Nanobody variants against a Streptomycetaceae MazF

The target was the transcriptional modulator of MazE/toxin, MazF, from Streptomycetaceae.

Target sequence: MTPLARGQVWRVQLATKTRAVVIVESDAALEALPGTAVCMMIDETEGAPDTVVTIPLAHPVRGAAVAVDLTALTDKRLRVGEFLGTVDAETMDRISAALRVTLDLT

Starting nanobody, numbered sequentially along the chain: EVQLVESGGGLVQPGGSLTLSCAASGFTGVFFYMAWYRQAPGKKRELVAGINSSGIPLYMDSVKGRFTISRDNAKNSVYLQMNSLRAEDTAVYYCAAVPRSRLRYGDVEIYWGQGTLVTVSS

In silico complex, binder last:
Amino acid sequence: MTPLARGQVWRVQLATKTRAVVIVESDAALEALPGTAVCMMIDETEGAPDTVVTIPLAHPVRGAAVAVDLTALTDKRLRVGEFLGTVDAETMDRISAALRVTLDLT
Amino acid sequence: EVQLVESGGGLVQPGGSLTLSCAASGFTGVFFYMAWYRQAPGKKRELVAGINSSGIPLYMDSVKGRFTISRDNAKNSVYLQMNSLRAEDTAVYYCAAVPRSRLRYGDVEIYWGQGTLVTVSS
């Protein structure tokens, strides 16, 4: 069973529709505290703005990661969904910077 | 009506410095974040730097280490200190501000300034 890792993108079933999410929890926390993963929601609509808190994505899905839209999902919810791929390191650095702005972290 | 007015643009030699200022009027709250964008001739407008209401900054890689963003919440103003300027920094620089009220997915409201020209040439 492949471990969950920061930067992975999964398509998951929520309420009435599926959504793409990117795991933003650290690999160390995922290993030490299994059972859930903190995720950032991805907006797949066209024309997502490039702002301080919305990070454009082209791969593994086209859209934008929305730094104000965080949720914890269970390991089961993620694994019954579809693994779509992994966000590149440069984009993950941008996501990290947006989280610092969003959550008021130094 | 919210108005953002940039100032401080001009002509500067490579390696030089400029400070951009932007003052917001017509808004009684504190913006969630303020930011600088730039648009070079023939290119799309791009984010340069942003700063939240607590002073936490974000910089694009192209300016990290050379530019410093700051804000003064009492004046509803944001500043961009630009050092070690290069020819590729030549652009119209725009101030942007986002209020806290609509930050949900798809509902971002952005107020824009009219821009200030920065030209870096010898």
């Amino acid at each position: 069973m492949t471990p969950l890792a920061r930067g992975q993108v999964w398509r998951v079933q929520l309420a009435t529709k599926t959504r793409a999410v990117v795991i933003v929890e650290s690999d160390a926390a995922l290993e030490a505290l299994p059972g859930t993963a903190v995720c950032m929601m991805i907006d797949e609509t066209e024309g997502a703005p490039d702002t301080v808190v919305t990070i454009p994505l082209a791969h593994p899905v086209r859209g934008a990661a929305v730094a104000v839209d965080l949720t914890a999902l269970t390991d089961k919810r993620l694994r019954v969904g579809e693994f779509l791929g992994t966000v590149d390191a440069e984009t993950m650095d941008r996501i990290s910077a947006a989280l610092r702005v969003t959550l008021d972290l130094t | 009506e919210v108005q953002l007015v940039e100032s401080g643009g001009g002509l500067v030699q490579p390696g030089g410095s400029l400070t951009l200022s932007c003052a917001a009027s017509g808004f009684t709250g504190v913006f969630f974040y303020m930011a600088w964008y730039r648009q070079a001739p023939g290119k799309k407008r791009e984010l340069v730097a942003g700063i939240n209401s607590s002073g936490i900054p974000l910089y694009m890689d192209s300016v990290k280490g050379r530019f410093t963003i700051s804000r003064d919440n009492a004046k509803n103003s944001v500043y961009l200190q630009m050092n070690s300027l290069r020819a590729e920094d030549t652009a119209v620089y725009y101030c942007a501000a986002v209020p806290r009220s609509r930050l949900r997915y798809g509902d971002v409201e952005i107020y824009w300034g009219q821009g200030t020209l920065v030209t870096v040439s010898s």

All structures and outcomes here were computed, so each verdict reflects a predicted interface and not a binding experiment.

1. Ile56→Thr, in CDR2, ranked far worse than the starting design, which remained the parent, the best design so far. The isoleucine had rested against target Arg100, Val101 and the C-terminal Asp104, Leu105 and Thr106. The mutant could not be placed on the target reliably, so a loss of nonpolar contact is only a possible explanation.

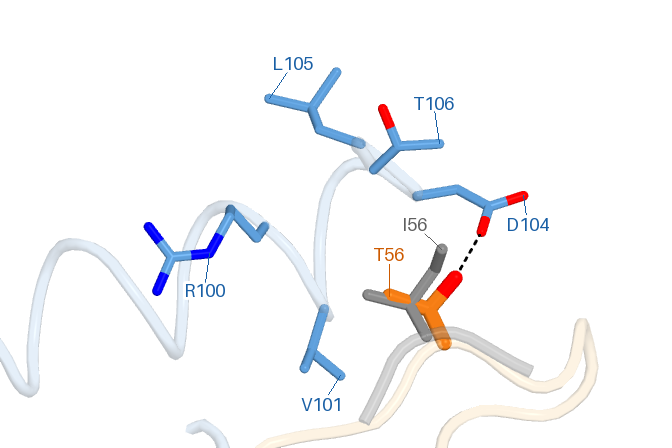
Ile56→Thr, with the old side chain in gray, the new one in orange, and target Arg100, Val101, Asp104, Leu105 and Thr106 in blue. Dashes in these pictures mark polar contacts in a single prediction; the text goes by what most predictions agree on, which may be fewer bonds.

2. Leu103→His, in CDR3, was predicted to bind worse than the parent. The leucine had only grazed target Val68, and the histidine mutant gave no dependable model of the complex. So light a contact did little to explain the result.

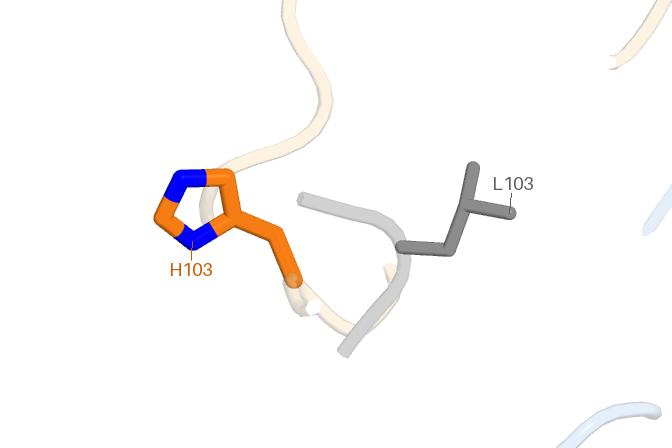
Leu103→His, with no target residue near enough to be drawn.

3. Tyr105→Arg, in CDR3, increased predicted affinity and was carried forward. The tyrosine had lain against target Asp43, which the arginine only brushed, while binder Leu103 gained contact with target Val53. A positive side chain may have suited this acidic neighborhood, although no salt bridge appeared in this model.

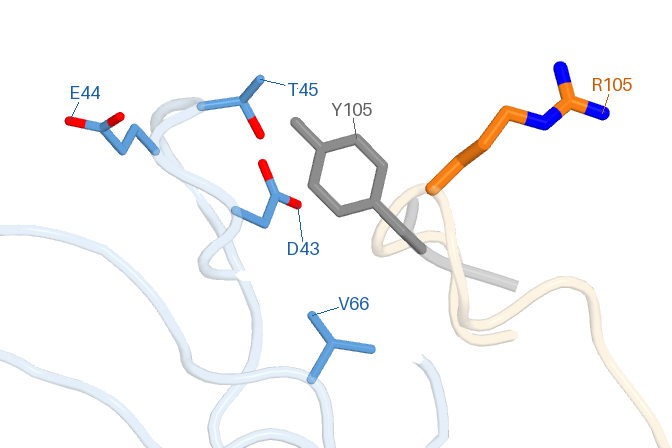
Tyr105→Arg beside target Asp43, Glu44, Thr45 and Val66.

4. Arg105→Phe was computed to be unfavorable, and the parent kept its arginine. A faint contact with target Asp43 gave way to an equally faint one with target Arg19, and binder Ile56 lost touch with target Arg100. With both tyrosine and phenylalanine ranking below arginine, the position seemed to prefer a flexible cation to an aromatic ring.

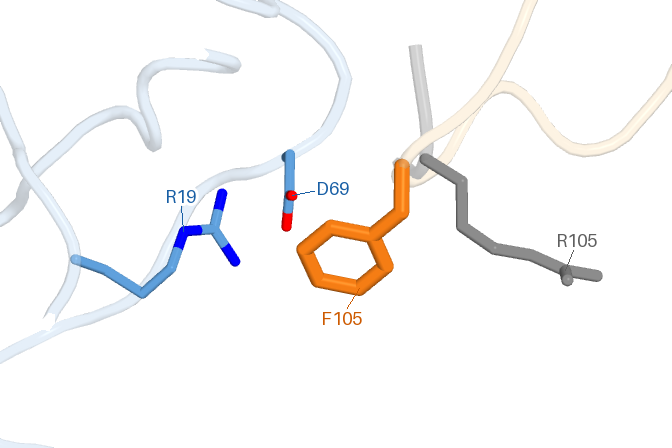
Arg105→Phe with target Arg19 and Asp69.

5. Leu58→Ile, in CDR2, ranked worse than the parent. Leucine had covered Ala97, Ala98 and Val101 on a target helix; isoleucine held Ala97 and Val101 but exchanged Ala98 for target Val52. The two side chains are isomers, so the difference probably lay in shape, with branching nearer the backbone fitting the helix face less well.

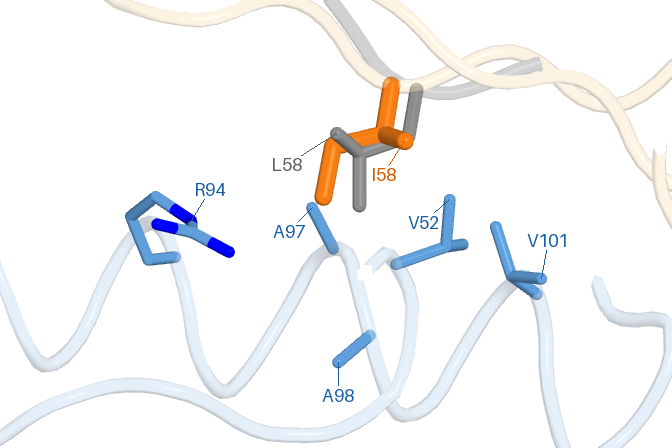
Leu58→Ile among target Val52, Arg94, Ala97, Ala98 and Val101.

6. Val98→Leu, in CDR3, was predicted to bind better, and this mutant became the parent. Valine had made no consistent contact with the target, whereas leucine reached target Thr51. Binder Tyr33 also picked up target Val101, while binder Ile56 lost target Arg100 and binder Leu103 lost target Val53. The longer side chain plausibly helped by closing a gap beside the target loop.

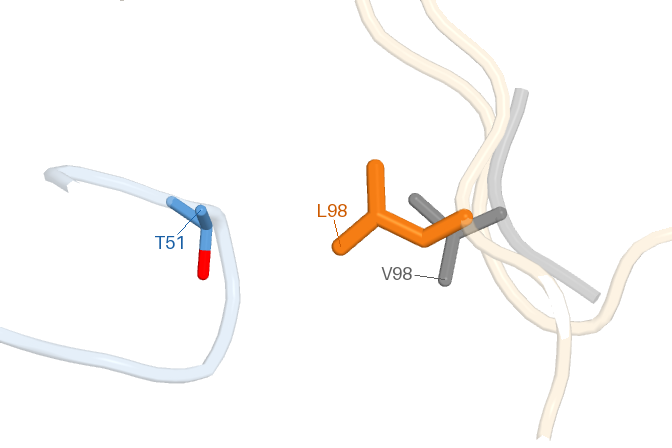
Val98→Leu next to target Thr51.

7. Ala35→Tyr, in CDR1, was computed to be strongly unfavorable and was dropped. The alanine methyl had sat just within reach of target Val52, and with tyrosine the binding arrangement became uncertain. There may have been too little room for a ring.

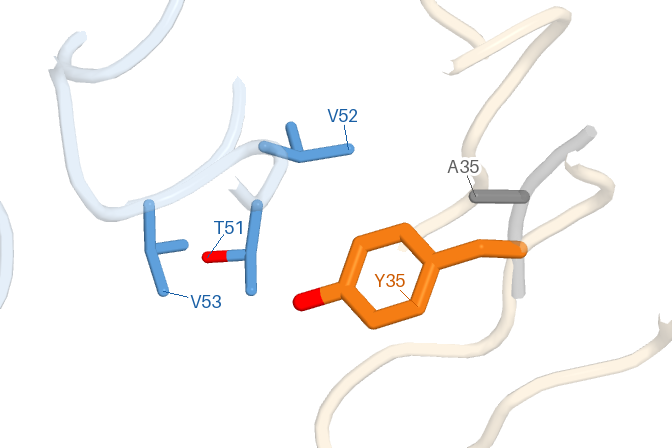
Ala35→Tyr with target Thr51, Val52 and Val53.

8. Ile56→Lys decreased predicted affinity relative to the parent. The lysine formed a salt bridge with target Asp104 but gave up the isoleucine's packing against target Val101, Asp104, Leu105 and Thr106. An ion pair must compete with water, and here it apparently did not repay the loss of a close nonpolar fit.

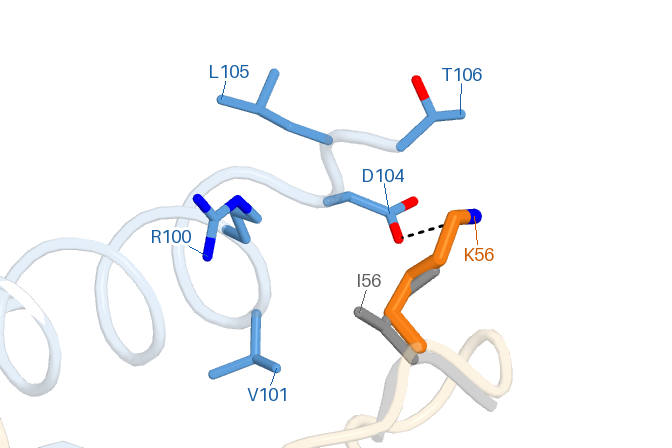
Ile56→Lys near target Arg100, Val101, Asp104, Leu105 and Thr106.

9. Leu58→Phe ranked far below the parent. In that parent the leucine touched target Val52, Ala97 and Val101; the ring kept Val52 and Ala97 but met target Arg94 in place of Val101. Binder Arg105 also ended up near the like charges of target Lys17 and Arg19, which suggested that the extra bulk had disturbed the interface beyond CDR2.

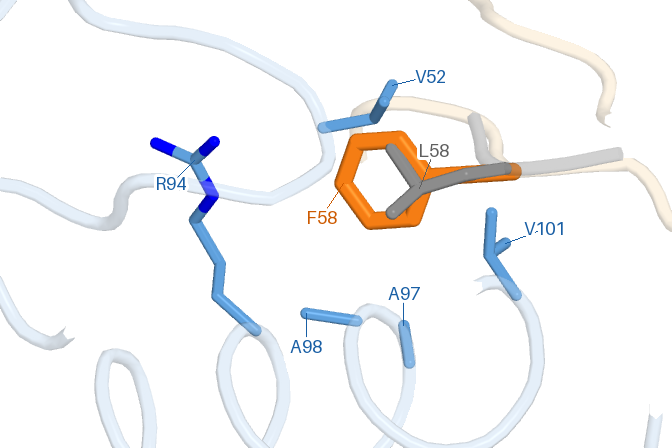
Leu58→Phe among target Val52, Arg94, Ala97, Ala98 and Val101.

10. Ile110→Glu, in CDR3, was computed to be favorable and gave the new parent. Isoleucine had only skimmed target Pro49 and Thr51, whereas glutamate settled against Thr51. Elsewhere, binder Arg105 gained packing and a salt bridge with target Asp69, and binder Leu103 closed onto target Val68; binder Tyr33 lost target Val101, and binder Ile56 lost target Thr106. The benefit may have come from a reseating of CDR3 as much as from the glutamate's own contact.

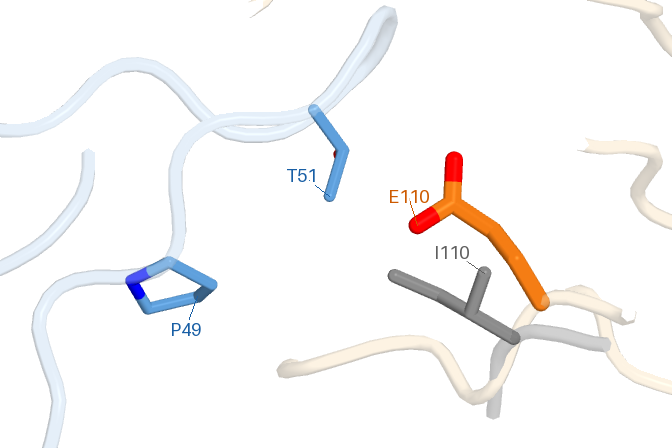
Ile110→Glu beside target Pro49 and Thr51.

11. Tyr33→Leu, in CDR1, sharply decreased predicted affinity and was not kept. Tyrosine had spanned target Val52 and Val53, but leucine reached only Val52. Binder Asp107 and Val108 also came away from target Pro49 and Thr51, respectively. The broad ring probably helped seat this whole target loop against the nanobody.

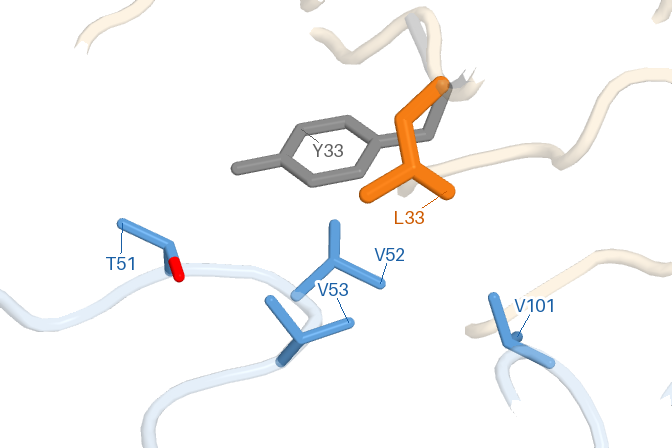
Tyr33→Leu with target Thr51, Val52, Val53 and Val101.

12. Asp107→Gly, in CDR3, ranked about level with the parent, which was retained. Aspartate had leaned on target Pro49, while glycine made only glancing contacts with target Asp43, Pro49 and Thr54. Binder framework residue Tyr37 gained contact with target Thr51. Either the aspartate contributed little or the new contact offset its loss.

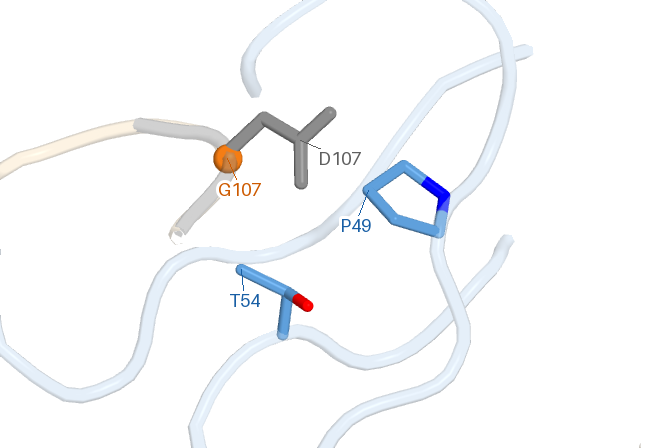
Asp107→Gly near target Pro49 and Thr54.

13. Ile56→Trp was predicted to bind much worse than the parent. The indole lay against target Arg100 and Thr106, leaving the isoleucine's site on target Val101, Asp104 and Leu105. Target Thr51 gained contact with binder Tyr37 but lost it with binder Val108. Tryptophan seemed too large for the site, so hydrophobicity alone was probably not enough.

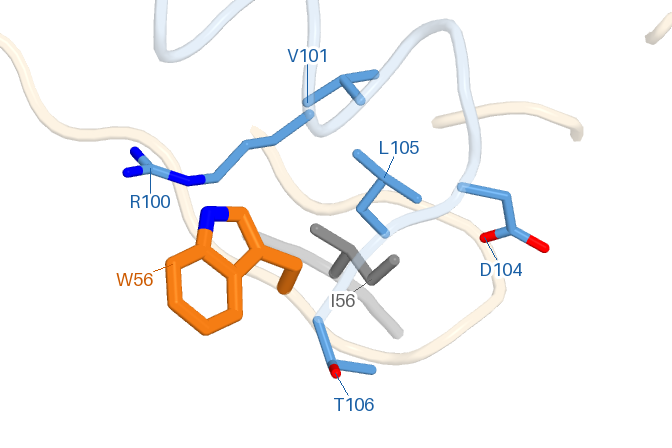
Ile56→Trp beside target Arg100, Val101, Asp104, Leu105 and Thr106.

14. Arg105→Thr caused a large decrease in predicted affinity, and arginine stayed. In the parent it lay along target Val68 and Asp69 and paired with the Asp69 carboxylate. Threonine, short and uncharged, found no lasting contact, and binder Asp107 lost target Pro49. This fitted a need for both reach and positive charge.

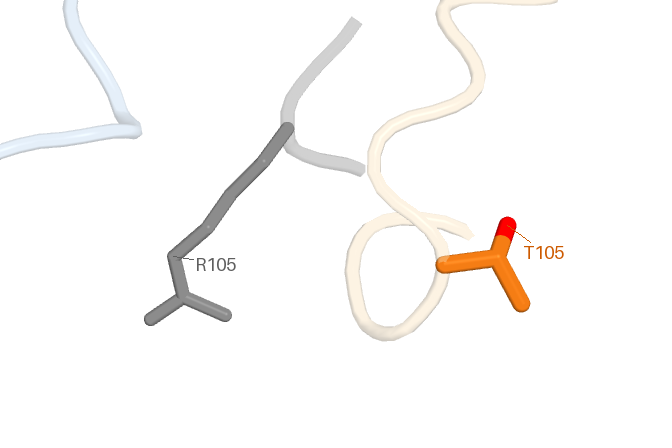
Arg105→Thr, with the old binder laid onto the new pose and no target residue near enough to be drawn.

15. Leu58→Ile, now in the parent carrying Leu98 and Glu110, was computed to be unfavorable. As before, isoleucine kept target Ala97 and Val101 but missed Ala98. Binder Ile56 also lost target Val101. Binder Tyr37 gained target Thr51, and binder Asp61 was no longer near the like charge of target Glu90, but these changes apparently did not make up for the poorer fit to the helix.

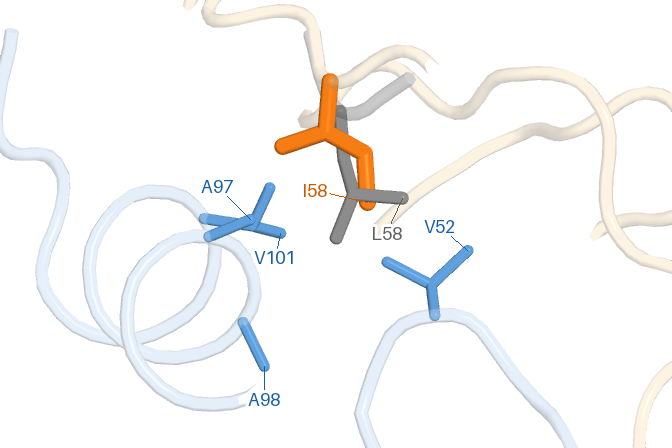
Leu58→Ile with target Val52, Ala97, Ala98 and Val101.

16. Ala35→Leu ranked far worse than the parent. Alanine had made only marginal contact with target Val52, and the mutant complex was too uncertain to read contacts from. Since an aliphatic and an aromatic replacement had both fared badly, size was the likeliest common cause.

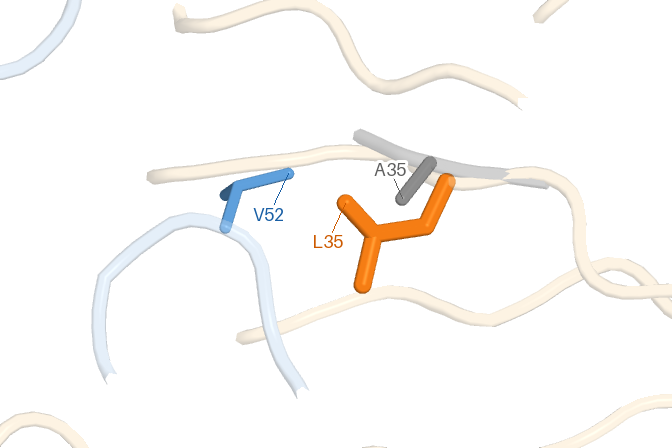
Ala35→Leu next to target Val52.

17. Tyr33→Val was predicted to bind worse, leaving the parent unchanged. Like leucine, valine held target Val52 without reaching Val53, and binder Asp107 lost target Pro49. Here, however, binder Phe32 gained target Val68 and binder Val108 gained target Thr54, which may be why the penalty was milder than with leucine.

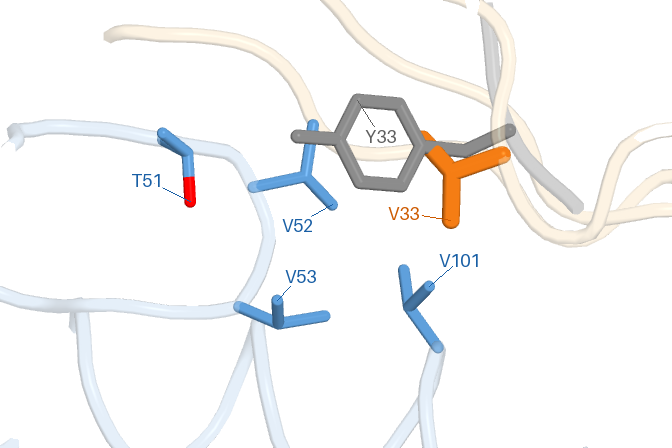
Tyr33→Val among target Thr51, Val52, Val53 and Val101.

18. Ile56→Gly ranked worse than the parent. Packing against target Val101, Asp104 and Leu105 dwindled to light contacts with Val101, Leu105 and Thr106. Binder Asn52 traded its hydrogen bond to target Asp104 for bonds to the backbone of target Arg100 and Leu105, binder Phe32 gained target Thr102, and binder Asp107 lost target Pro49. The rearrangement may have partly compensated for the missing side chain.

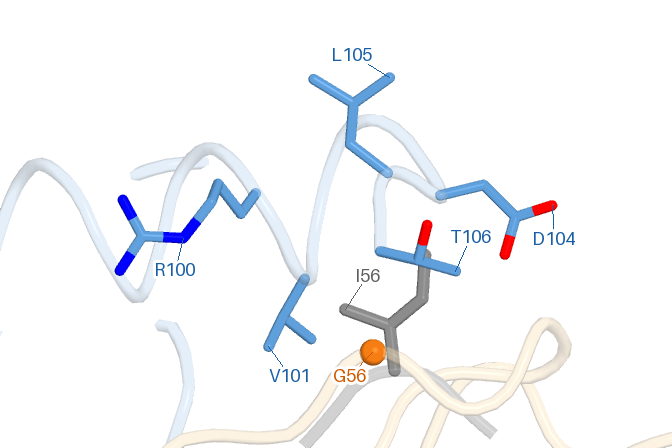
Ile56→Gly with target Arg100, Val101, Asp104, Leu105 and Thr106.

19. Asp107→Trp left predicted affinity essentially unchanged and was not carried forward. Where aspartate had touched only target Pro49, the indole stretched along target Thr45, Glu46, Gly47, Ala48 and Pro49. The contacts did not explain why this wider footprint brought no gain.

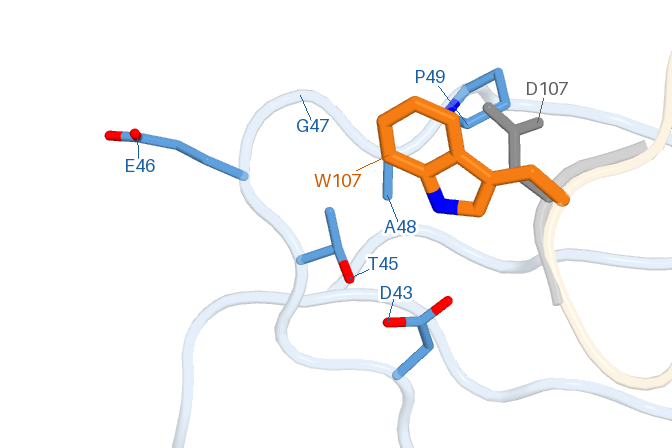
Asp107→Trp alongside target Asp43, Thr45, Glu46, Gly47, Ala48 and Pro49.

The best design overall was mutant 10, carrying Val98→Leu + Tyr105→Arg + Ile110→Glu. It ranked far better than the start, and its interface was predicted with confidence.

Final sequence: EVQLVESGGGLVQPGGSLTLSCAASGFTGVFFYMAWYRQAPGKKRELVAGINSSGIPLYMDSVKGRFTISRDNAKNSVYLQMNSLRAEDTAVYYCAALPRSRLRRGDVEEYWGQGTLVTVSS

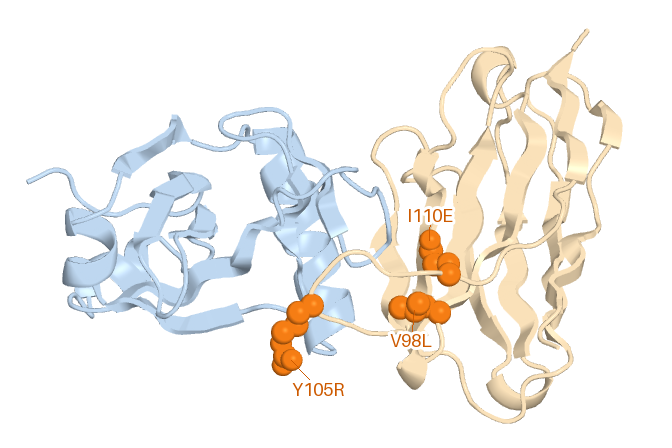
The whole final complex, with the target in pale blue, the binder in pale orange, and the side chains of Leu98, Arg105 and Glu110 as orange spheres.

Taken together, the predictions favored a binder that fitted closely against the target's C-terminal helix and tail. In CDR2 this meant medium-sized aliphatic side chains of a particular shape: Ile56 against target Val101, Asp104 and Leu105, and Leu58 across target Ala97, Ala98 and Val101. Binder Asn52 and Ser54 added hydrogen bonds to target Asp104, and framework Leu47 and Met60 touched target Val52 and Arg94, respectively, although none of these binder positions was varied.

Along the target loop from Pro49 to Val53, the predictions favored an aromatic Tyr33 and a small Ala35 on the binder, with leucine over valine at 98 and glutamate over isoleucine at 110. At binder position 105 they favored the long, positive arginine, which in the final model paired with target Asp69, while nearby Leu103, preferred to histidine, covered target Val68. Binder position 107 was indifferent to glycine or tryptophan. The edits to avoid, by these predictions, were added bulk at 35, smaller aliphatic residues at 33, a ring or β-branch at 58, an aromatic or short neutral residue at 105, and polar, charged, oversized or absent side chains at 56.